# Design review: a nanobody against a Robiginitalea M23/M37 peptidase/aminotransferase

## The starting design and how it sat

The starting design was a nanobody (VHH) that sat mostly against loops of its target, the M23/M37 peptidase/aminotransferase, class III, from Robiginitalea. All structures and effects on binding described here were computed, and none was tested experimentally.

Target sequence: MGWHPWVRVPVNRDFRDIRLVKSRILPILDIPYSPEAYRRIQLGGLGPEAYRGYLEGFFRESGARVAYGGYMENRSLYAAYAHFGTTGQAARTLHLGLDLWAPEGTSVRAPKAGRVHSWGNHKSAGDYGPVILMEHETAGGPIHTLYGHLSPDDLRGLRPGRRVRAGEIIGHLGGESDNGGYWPHLHFKVIHDLQGYSGDYPGVTDAGNRAFFERNCPDPALFLGLP

Starting nanobody: EVQLVESGGGVVQPGRSLRLSCAASGFTFSSYQMHWVRQAPGKGLEWIGNIFPGGLRSYNPSLKSLVTISRDDSTNTLYLQMNSLRAEDTAIYYCARESRGSLSYNPPLAIDSWGKGTLVTVSS

In silico complex, binder last:
């Protein structure tokens, strides 16, 4: 294991066993974990028109309550937002978080105890919509979690440093009109060093920055205990 | 009012080095990803590179060995160091601010503010 100069914790840390913070891992959505309820999927090559049809068919045919996936997935549906019309810039199509698709209004629960760090509402199409960041203490220093595509009401009454217990409802999945224009889902990230961001953090990157972001944003499925 | 003011351009001989500056005002500079972009005569915009809050940098692969981007958040200044200048480096060099929304998750538009540019002419 080694140290990365841009992160405050070892980059090889195993998040599956966070016994040092003396918390248990709870379902992040108000839907109990089971192999039947939670199914891993990939959206990779699907464009912005096709992914909605894929999700509709998937839920209809599988009987699943939650579809999840997307960590470090190269997604064609992001191509329209990949750069600002210059030559030489690599496309930003590499997804940095885990998506969990479930019905609009599904309650989102803190999987670990922590504190509210910051929040925002990024209303542009393709952006986070309402987003909350939490801070969690670990033996190796603080880590952060990010909860995107929430409903606007979830931001009312937030204060920096507000304590949040494991399992406490922190928000609800937003509808398409409020969540950045997406099929309802949670965008979830684990972030070591926020790099000075507040109420925000990059959700995608390009191939040139993959190594940094893969270390700084470890696989959220491991943090949640999902296979 | 957001302002980005480039300086340091001018006429230089091939093989020399040049450092461009961009003075930023009207916003919290340390919270934004910043870019350098250039436009050679008769050409489209060419991305040089960017720098994140916290100092992480990315570069156009064709320019990577020739340029260095840095920022000084205490003076709200973005820098571009260019080395071993060639005639094809003649261009207007722009400082650009990436939208906070465009960095958040999957931005629809990346640049929300541009400087007026500074002309660099590389000629004997």
């Amino acid at each position: 294991m080694g140290w990365h100069p841009w992160v405050r914790v070892p980059v090889n840390r195993d998040f599956r066993d966070i016994r040092l913070v003396k918390s248990r891992i709870l379902p992040i959505l108000d839907i109990p974990y089971s192999p039947e309820a939670y199914r891993r999927i990939q959206l990779g090559g699907l464009g912005p028109e096709a992914y909605r049809g894929y999700l509709e068919g998937f839920f209809r045919e599988s009987g699943a309550r939650v579809a999840y996936g997307g960590y470090m997935e190269n997604r064609s549906l992001y191509a329209a937002y990949a750069h600002f019309g210059t030559t030489g810039q690599a496309a930003r199509t590499l997804h940095l978080g885990l998506d969990l698709w479930a019905p609009e209004g599904t309650s989102v629960r803190a999987p670990k105890a922590g504190r509210v760090h910051s929040w925002g509402n990024h209303k542009s199409a393709g952006d986070y919509g309402p987003v909350i960041l939490m801070e969690h203490e670990t033996a190796g220093g603080p880590i952060h979690t990010l909860y995107g595509h929430l409903s606007p009401d979830d931001l009312r009454g937030l204060r920096p440093g507000r304590r949040v217990r494991a399992g406490e409802i922190i928000g609800h999945l937003g509808g398409e009109s409020d969540n950045g224009g997406y099929w309802p889902h949670l965008h979830f990230k684990v972030i070591h060093d926020l790099q000075g961001y507040s109420g925000d953090y990059p959700g995608v990157t390009d191939a040139g920055n993959r190594a940094f972001f893969e270390r700084n944003c470890p696989d959220p499925a491991l943090f949640l205990g999902l296979p | 009012e957001v302002q980005l003011v480039e300086s340091g351009g001018g006429v230089v001989q091939p093989g020399r080095s040049l450092r461009l500056s961009c003075a930023a005002s009207g916003f919290t500079f340390s919270s934004y990803q910043m870019h350098w972009v250039r436009q050679a005569p008769g050409k489209g915009l060419e991305w040089i590179g960017n720098i994140f809050p916290g100092g992480l940098r990315s570069y156009n692969p064709s320019l990577k060995s020739l340029v260095t981007i840095s920022r000084d958040d205490s003076t709200n200044t973005l820098y571009l160091q260019m080395n071993s200048l060639r005639a094809e480096d003649t261009a207007i060099y722009y400082c650009a601010r990436e939208s906070r929304g465009s960095l958040s998750y999957n931005p629809p538009l990346a640049i929300d503010s541009w400087g007026k540019g500074t002309l660099v002419t590389v000629s004997s």

Numbering is sequential along each chain, with no antibody scheme, and residues are the nanobody's unless marked as the target's.

In CDR3, Glu98 and Arg100 formed salt bridges with target Arg92 and Asp200, respectively. Gln33 of CDR1 also hydrogen-bonded to target Arg92. CDR2 lay against target Tyr197, Phe212 and Phe213, while the framework met the target stretch from Phe84 to Gln89.

## The CDR3 loop

The mutation p.Gly101Lys put a long, charged side chain on a residue that only grazed target Asp127. The predicted effect was strongly negative. No reliable pose emerged, so a need for glycine's small size or flexibility is only a guess.

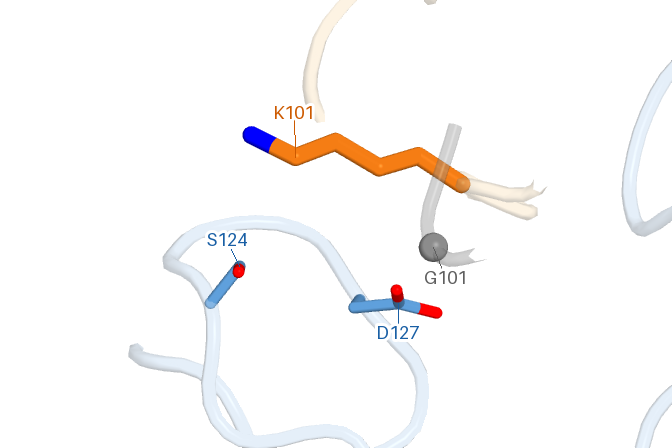
The p.Gly101Lys site with target Ser124 and Asp127, showing the old side chain in gray, the new in orange and target residues in blue. These views use one predicted model apiece and draw its polar contacts as dashes; the text goes by what most predictions agree on, which may be fewer bonds.

In p.Tyr105Arg, arginine replaced a ring resting on target Tyr182. This variant performed about like the start in silico and was not kept. Arg105 lay against target Tyr51, Tyr78 and Tyr182, with a backbone hydrogen bond to target Tyr78. Repulsion from nearby target Arg75 may have offset those gains.

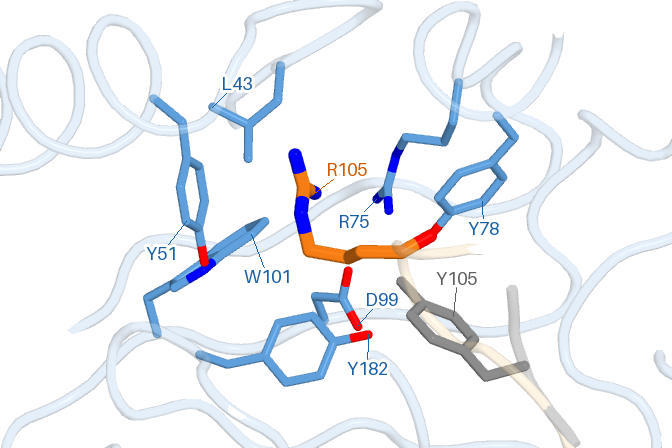
The p.Tyr105Arg site with target Tyr51, Arg75, Tyr78 and Tyr182, the old binder laid onto the new pose.

Asn106, which touched target Gly126, was enlarged by p.Asn106Tyr. The calculation heavily disfavored the change. The nanobody could not be placed with confidence, leaving no contacts to explain why.

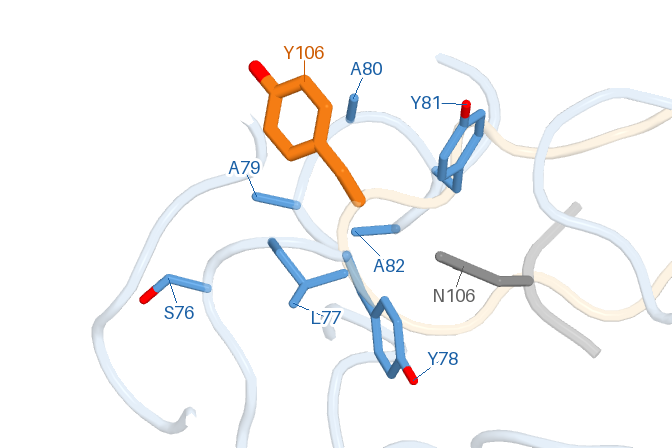
The p.Asn106Tyr variant laid onto the earlier pose, beside target Ser76 through Ala82.

Ser99 had no steady target contact before p.Ser99Arg. The variant outperformed the start in silico and became the best design so far. Arg99 formed a salt bridge with target Asp127, which serine lacked the reach and charge to make. This probably outweighed the contacts lost between His35 and target Phe84 and between Trp47 and target Thr86.

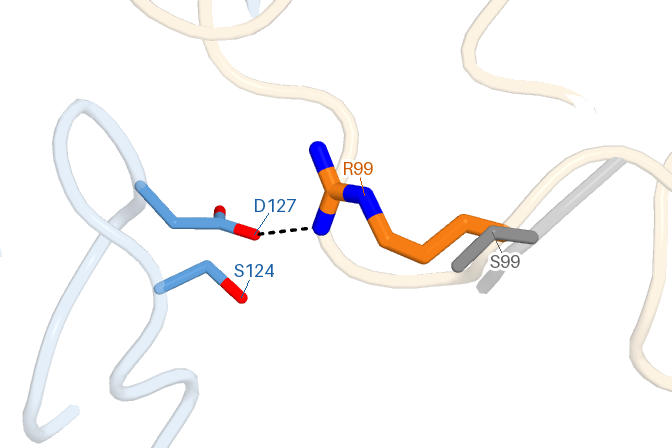
The p.Ser99Arg site with target Ser124 and Asp127.

With Arg99 in place, Tyr105 lay against target Tyr81 and Ala125, and p.Tyr105Glu swapped it for an acid. The result was expected to be a far weaker binder. Glu105 hydrogen-bonded to target His95, His149, His185 and His187, but came close to target Asp99. Repulsion and the cost of burying a charge may have exceeded the value of those bonds.

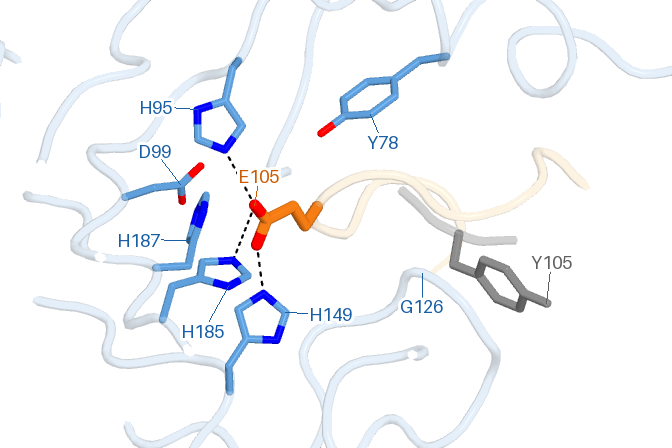
The p.Tyr105Glu site with target His95, Asp99, His149, His185 and His187, the old binder laid onto the new pose.

The mutation p.Glu98Tyr put a neutral ring in place of the acid paired with target Arg92. It was predicted to destabilize the complex greatly. No dependable pose was found, plausibly because the salt bridge had anchored the loop.

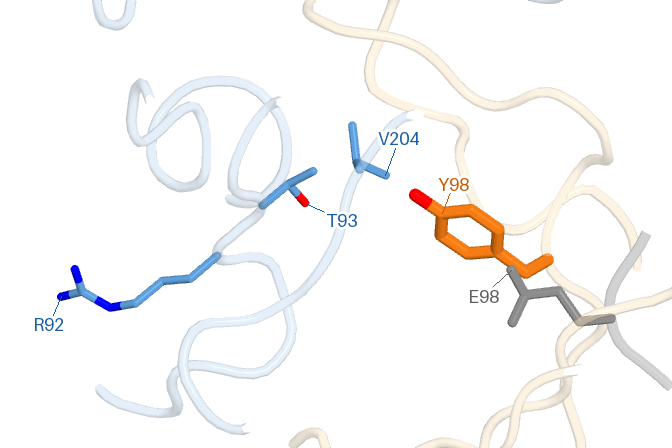
The p.Glu98Tyr site with target Arg92, Thr93 and Val204.

Before p.Ser102Asp, the serine touched target Pro202 and shared a backbone hydrogen bond with target Gly203. The variant underperformed the best design so far by a wide margin in silico. Asp102 merely brushed its surroundings, including target Asp127 and Asp200, whose negative charges probably repelled it.

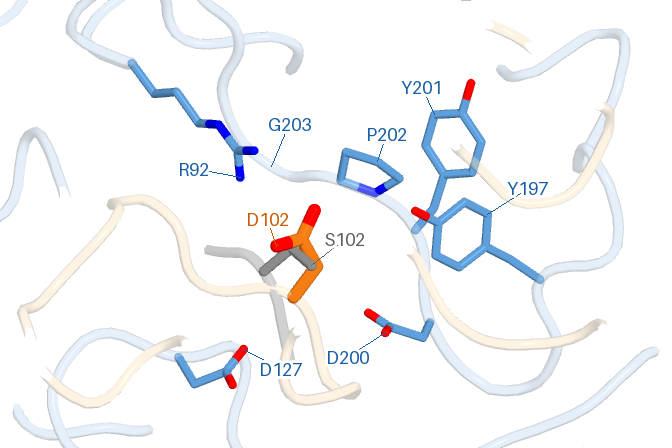
The p.Ser102Asp site with target Asp127, Asp200, Pro202 and Gly203.

With p.Tyr105Asp, a short acid replaced the ring lying against target Tyr81 and Ala125. The predicted effect was large and negative. There was no trustworthy pose, but together with the glutamate result this suggested that position 105 tolerates negative charge poorly.

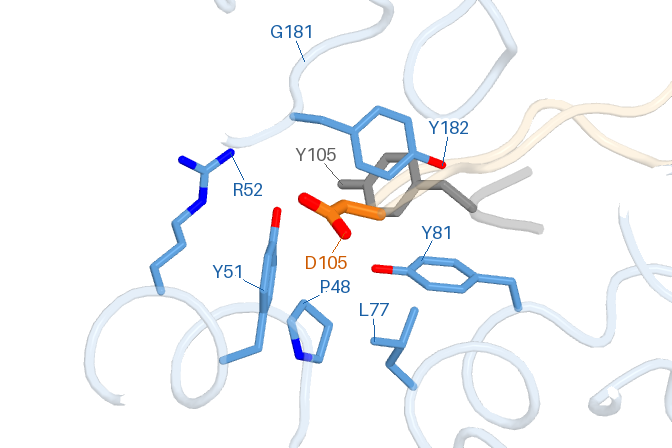
The p.Tyr105Asp variant laid onto the earlier pose, with target Tyr51, Tyr81 and Tyr182.

Pro108 made no persistent target contact, and p.Pro108Leu exchanged its rigid ring for a flexible, hydrophobic side chain. The calculation strongly favored this variant, making it the best design so far. Leu108 had no steady contact in this model either, but the interface shifted. Leu45 and Trp47 lost backbone hydrogen bonds to target Thr87, Trp47 moved from target Gly88 to Ala90, and Leu56 and the Arg57 backbone engaged target Asn209. Removing proline may have let the nanobody settle differently.

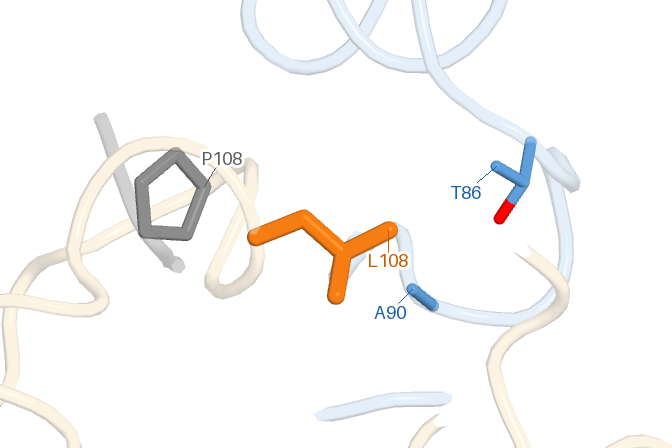
The p.Pro108Leu site with target Thr86 and Ala90, the old binder laid onto the new pose.

Glu98 still paired with target Arg92 when p.Glu98Arg reversed its charge. A much weaker binder was predicted. As with tyrosine, no reliable pose emerged, which again pointed to the lost salt bridge, perhaps compounded by repulsion between the arginines.

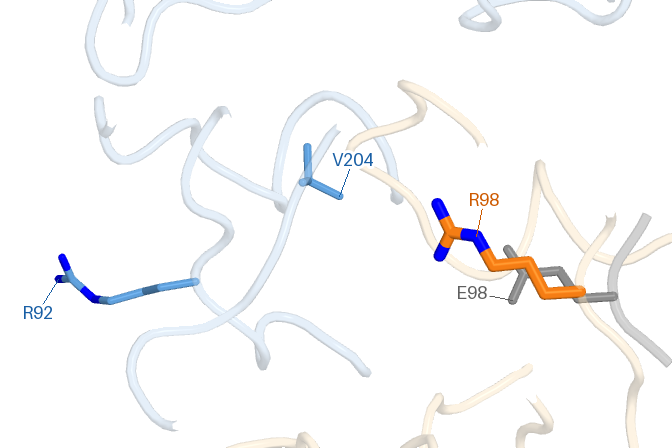
The p.Glu98Arg site with target Arg92 and Val204.

## CDR2 and the target's aromatic patch

Phe52 rested on target Pro202 before p.Phe52Met. The mutation was predicted to stabilize the complex and was carried forward with Arg99 and Leu108. Met52 lay against target Phe213, and Asn60 gained contact with target Gln89. The flexible methionine may have fitted this surface more easily than a rigid ring.

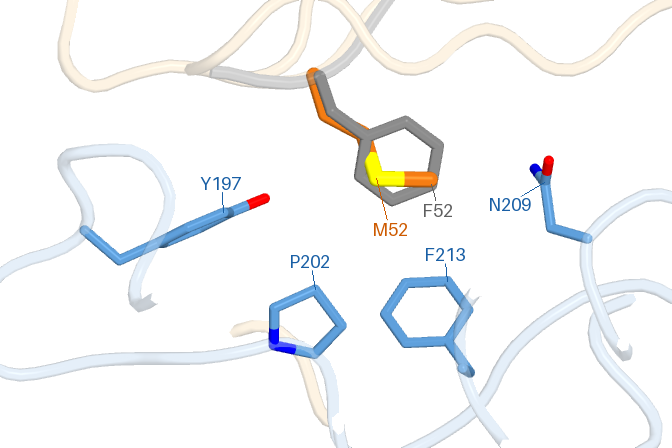
The p.Phe52Met site with target Tyr197, Pro202, Asn209 and Phe213.

The mutation p.Leu56Pro altered a residue nestled against target Asn209, Phe212 and Phe213. It was strongly disfavored by the calculation. Pro56 retained only target Phe212, and Gln33 lost a hydrogen bond to target Tyr197. Proline probably covered too little of the patch and may have distorted the loop.

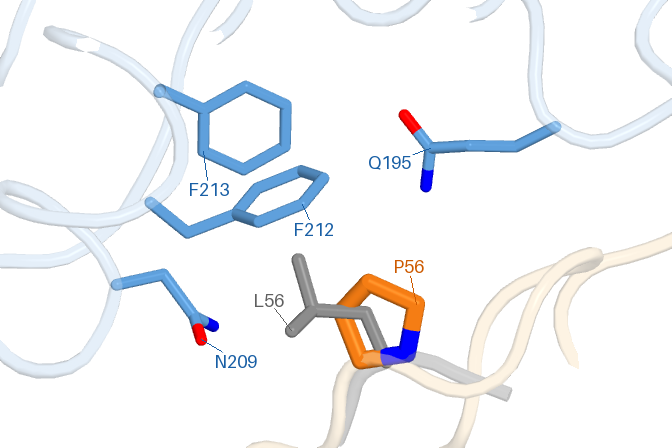
The p.Leu56Pro site with target Asn209, Phe212 and Phe213.

## CDR3 side chains along the target's loops

Arg100 formed a salt bridge with target Asp200 and a hydrogen bond to the backbone of target Ser198; p.Arg100Lys substituted another positive residue. The predicted effect was neutral, and arginine stayed. Lys100 lost both contacts, but its backbone bonded to target His122. Other gains, including a backbone hydrogen bond between Gly101 and target Tyr128, may have compensated.

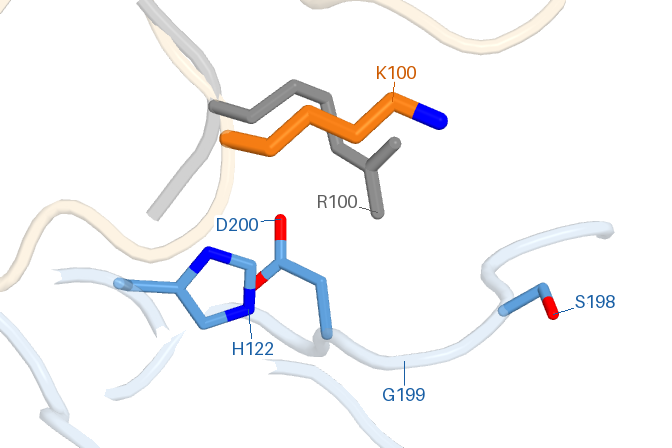
The p.Arg100Lys site with target His122, Ser198 and Asp200.

By now Tyr105 hydrogen-bonded to target Arg75, touched target Tyr78, Ala79 and Val204, and shared a backbone hydrogen bond with target Arg92. Removing its hydroxyl through p.Tyr105Phe left predicted binding essentially unchanged, so tyrosine remained. Phe105 lost the bond to target Arg75 but kept the backbone bond and most of the packing, suggesting that the hydroxyl added little.

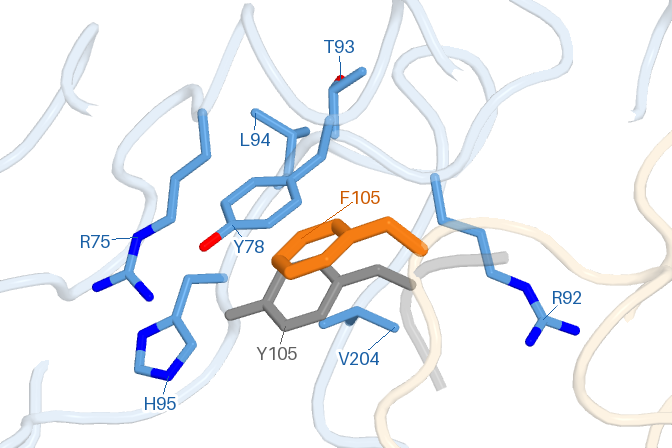
The p.Tyr105Phe site with target Arg75, Tyr78, Arg92 and Val204.

In p.Leu109Asp, an acid replaced a leucine touching target Tyr81 and His83. The calculation neither favored nor disfavored it, and it was not retained. Asp109 kept only target His83, while contacts shifted at Leu45, Trp47, Arg99 and Arg100. The gains and losses may have balanced.

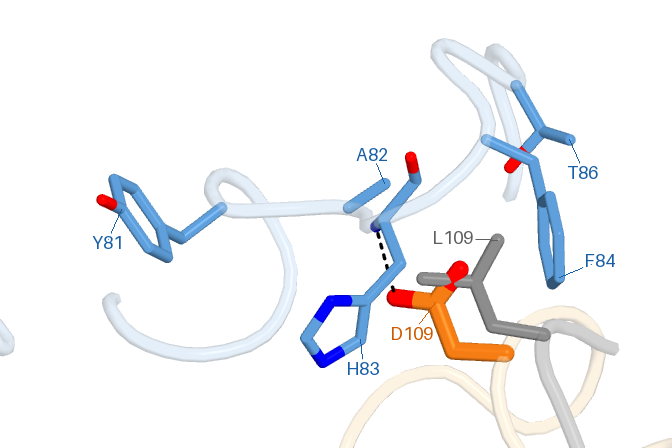
The p.Leu109Asp site with target Tyr81, His83 and Phe84.

## CDR2 near target Gln195 and Tyr197

The mutation p.Leu56Gln introduced a polar amide where leucine met target Asn209, Phe212 and Phe213. The variant underperformed in silico. Gln56 gained a hydrogen bond to target Gln195 but lost target Phe213, and Gln33 no longer bonded to target Tyr197. Proline had caused those losses too, suggesting that leucine's hydrophobic bulk helped seat this region.

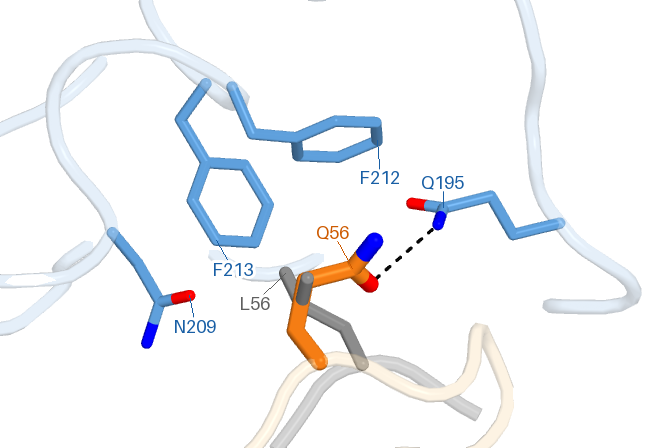
The p.Leu56Gln site with target Gln195, Asn209, Phe212 and Phe213.

Pro53, which leaned on target Tyr197, was replaced in p.Pro53Leu. Binding was expected to be about the same, so proline stayed. Leu53 touched the same ring, which apparently accepted either nonpolar residue. Arg100 lost its salt bridge to target Asp200 without evident net cost.

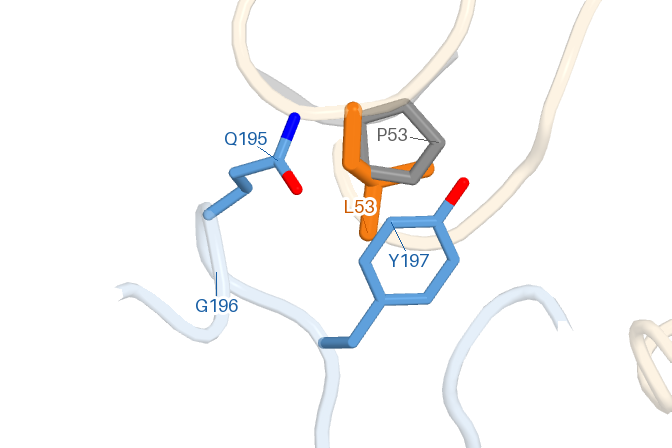
The p.Pro53Leu site with target Gln195, Gly196 and Tyr197.

## The whole interface

The best design overall carried p.Phe52Met/p.Ser99Arg/p.Pro108Leu. It far outperformed the start in silico, and its interface was modeled with confidence. In that model, Leu108 did contact the target, at Phe84 and Ala90.

Final nanobody: EVQLVESGGGVVQPGRSLRLSCAASGFTFSSYQMHWVRQAPGKGLEWIGNIMPGGLRSYNPSLKSLVTISRDDSTNTLYLQMNSLRAEDTAIYYCARERRGSLSYNPLLAIDSWGKGTLVTVSS

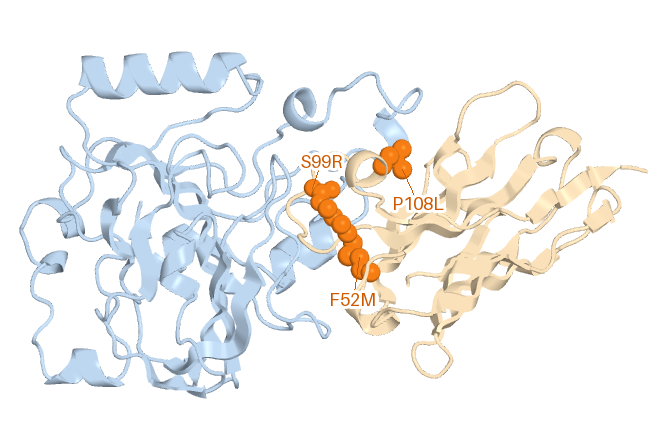
The final complex, with the target in pale blue, the binder in pale orange and side chains that differ from the start as orange spheres.

Against this target, the predictions favored a CDR3 with matched charges: an acid at 98 for target Arg92 and arginine at 99 for target Asp127. They preferred leucine to proline at 108, and kept the compact Gly101, Ser102 and Asn106. In CDR2, they favored hydrophobic Met52 and Leu56 against the target's Phe212 and Phe213 patch.

Lys100, Phe105, Asp109 and Leu53 were each tolerated without gain, as was Arg105 in the starting design. The predictions argued against losing the acid at 98, placing acids at 102 or 105, introducing lysine at 101 or tyrosine at 106, and replacing Leu56 with proline or glutamine.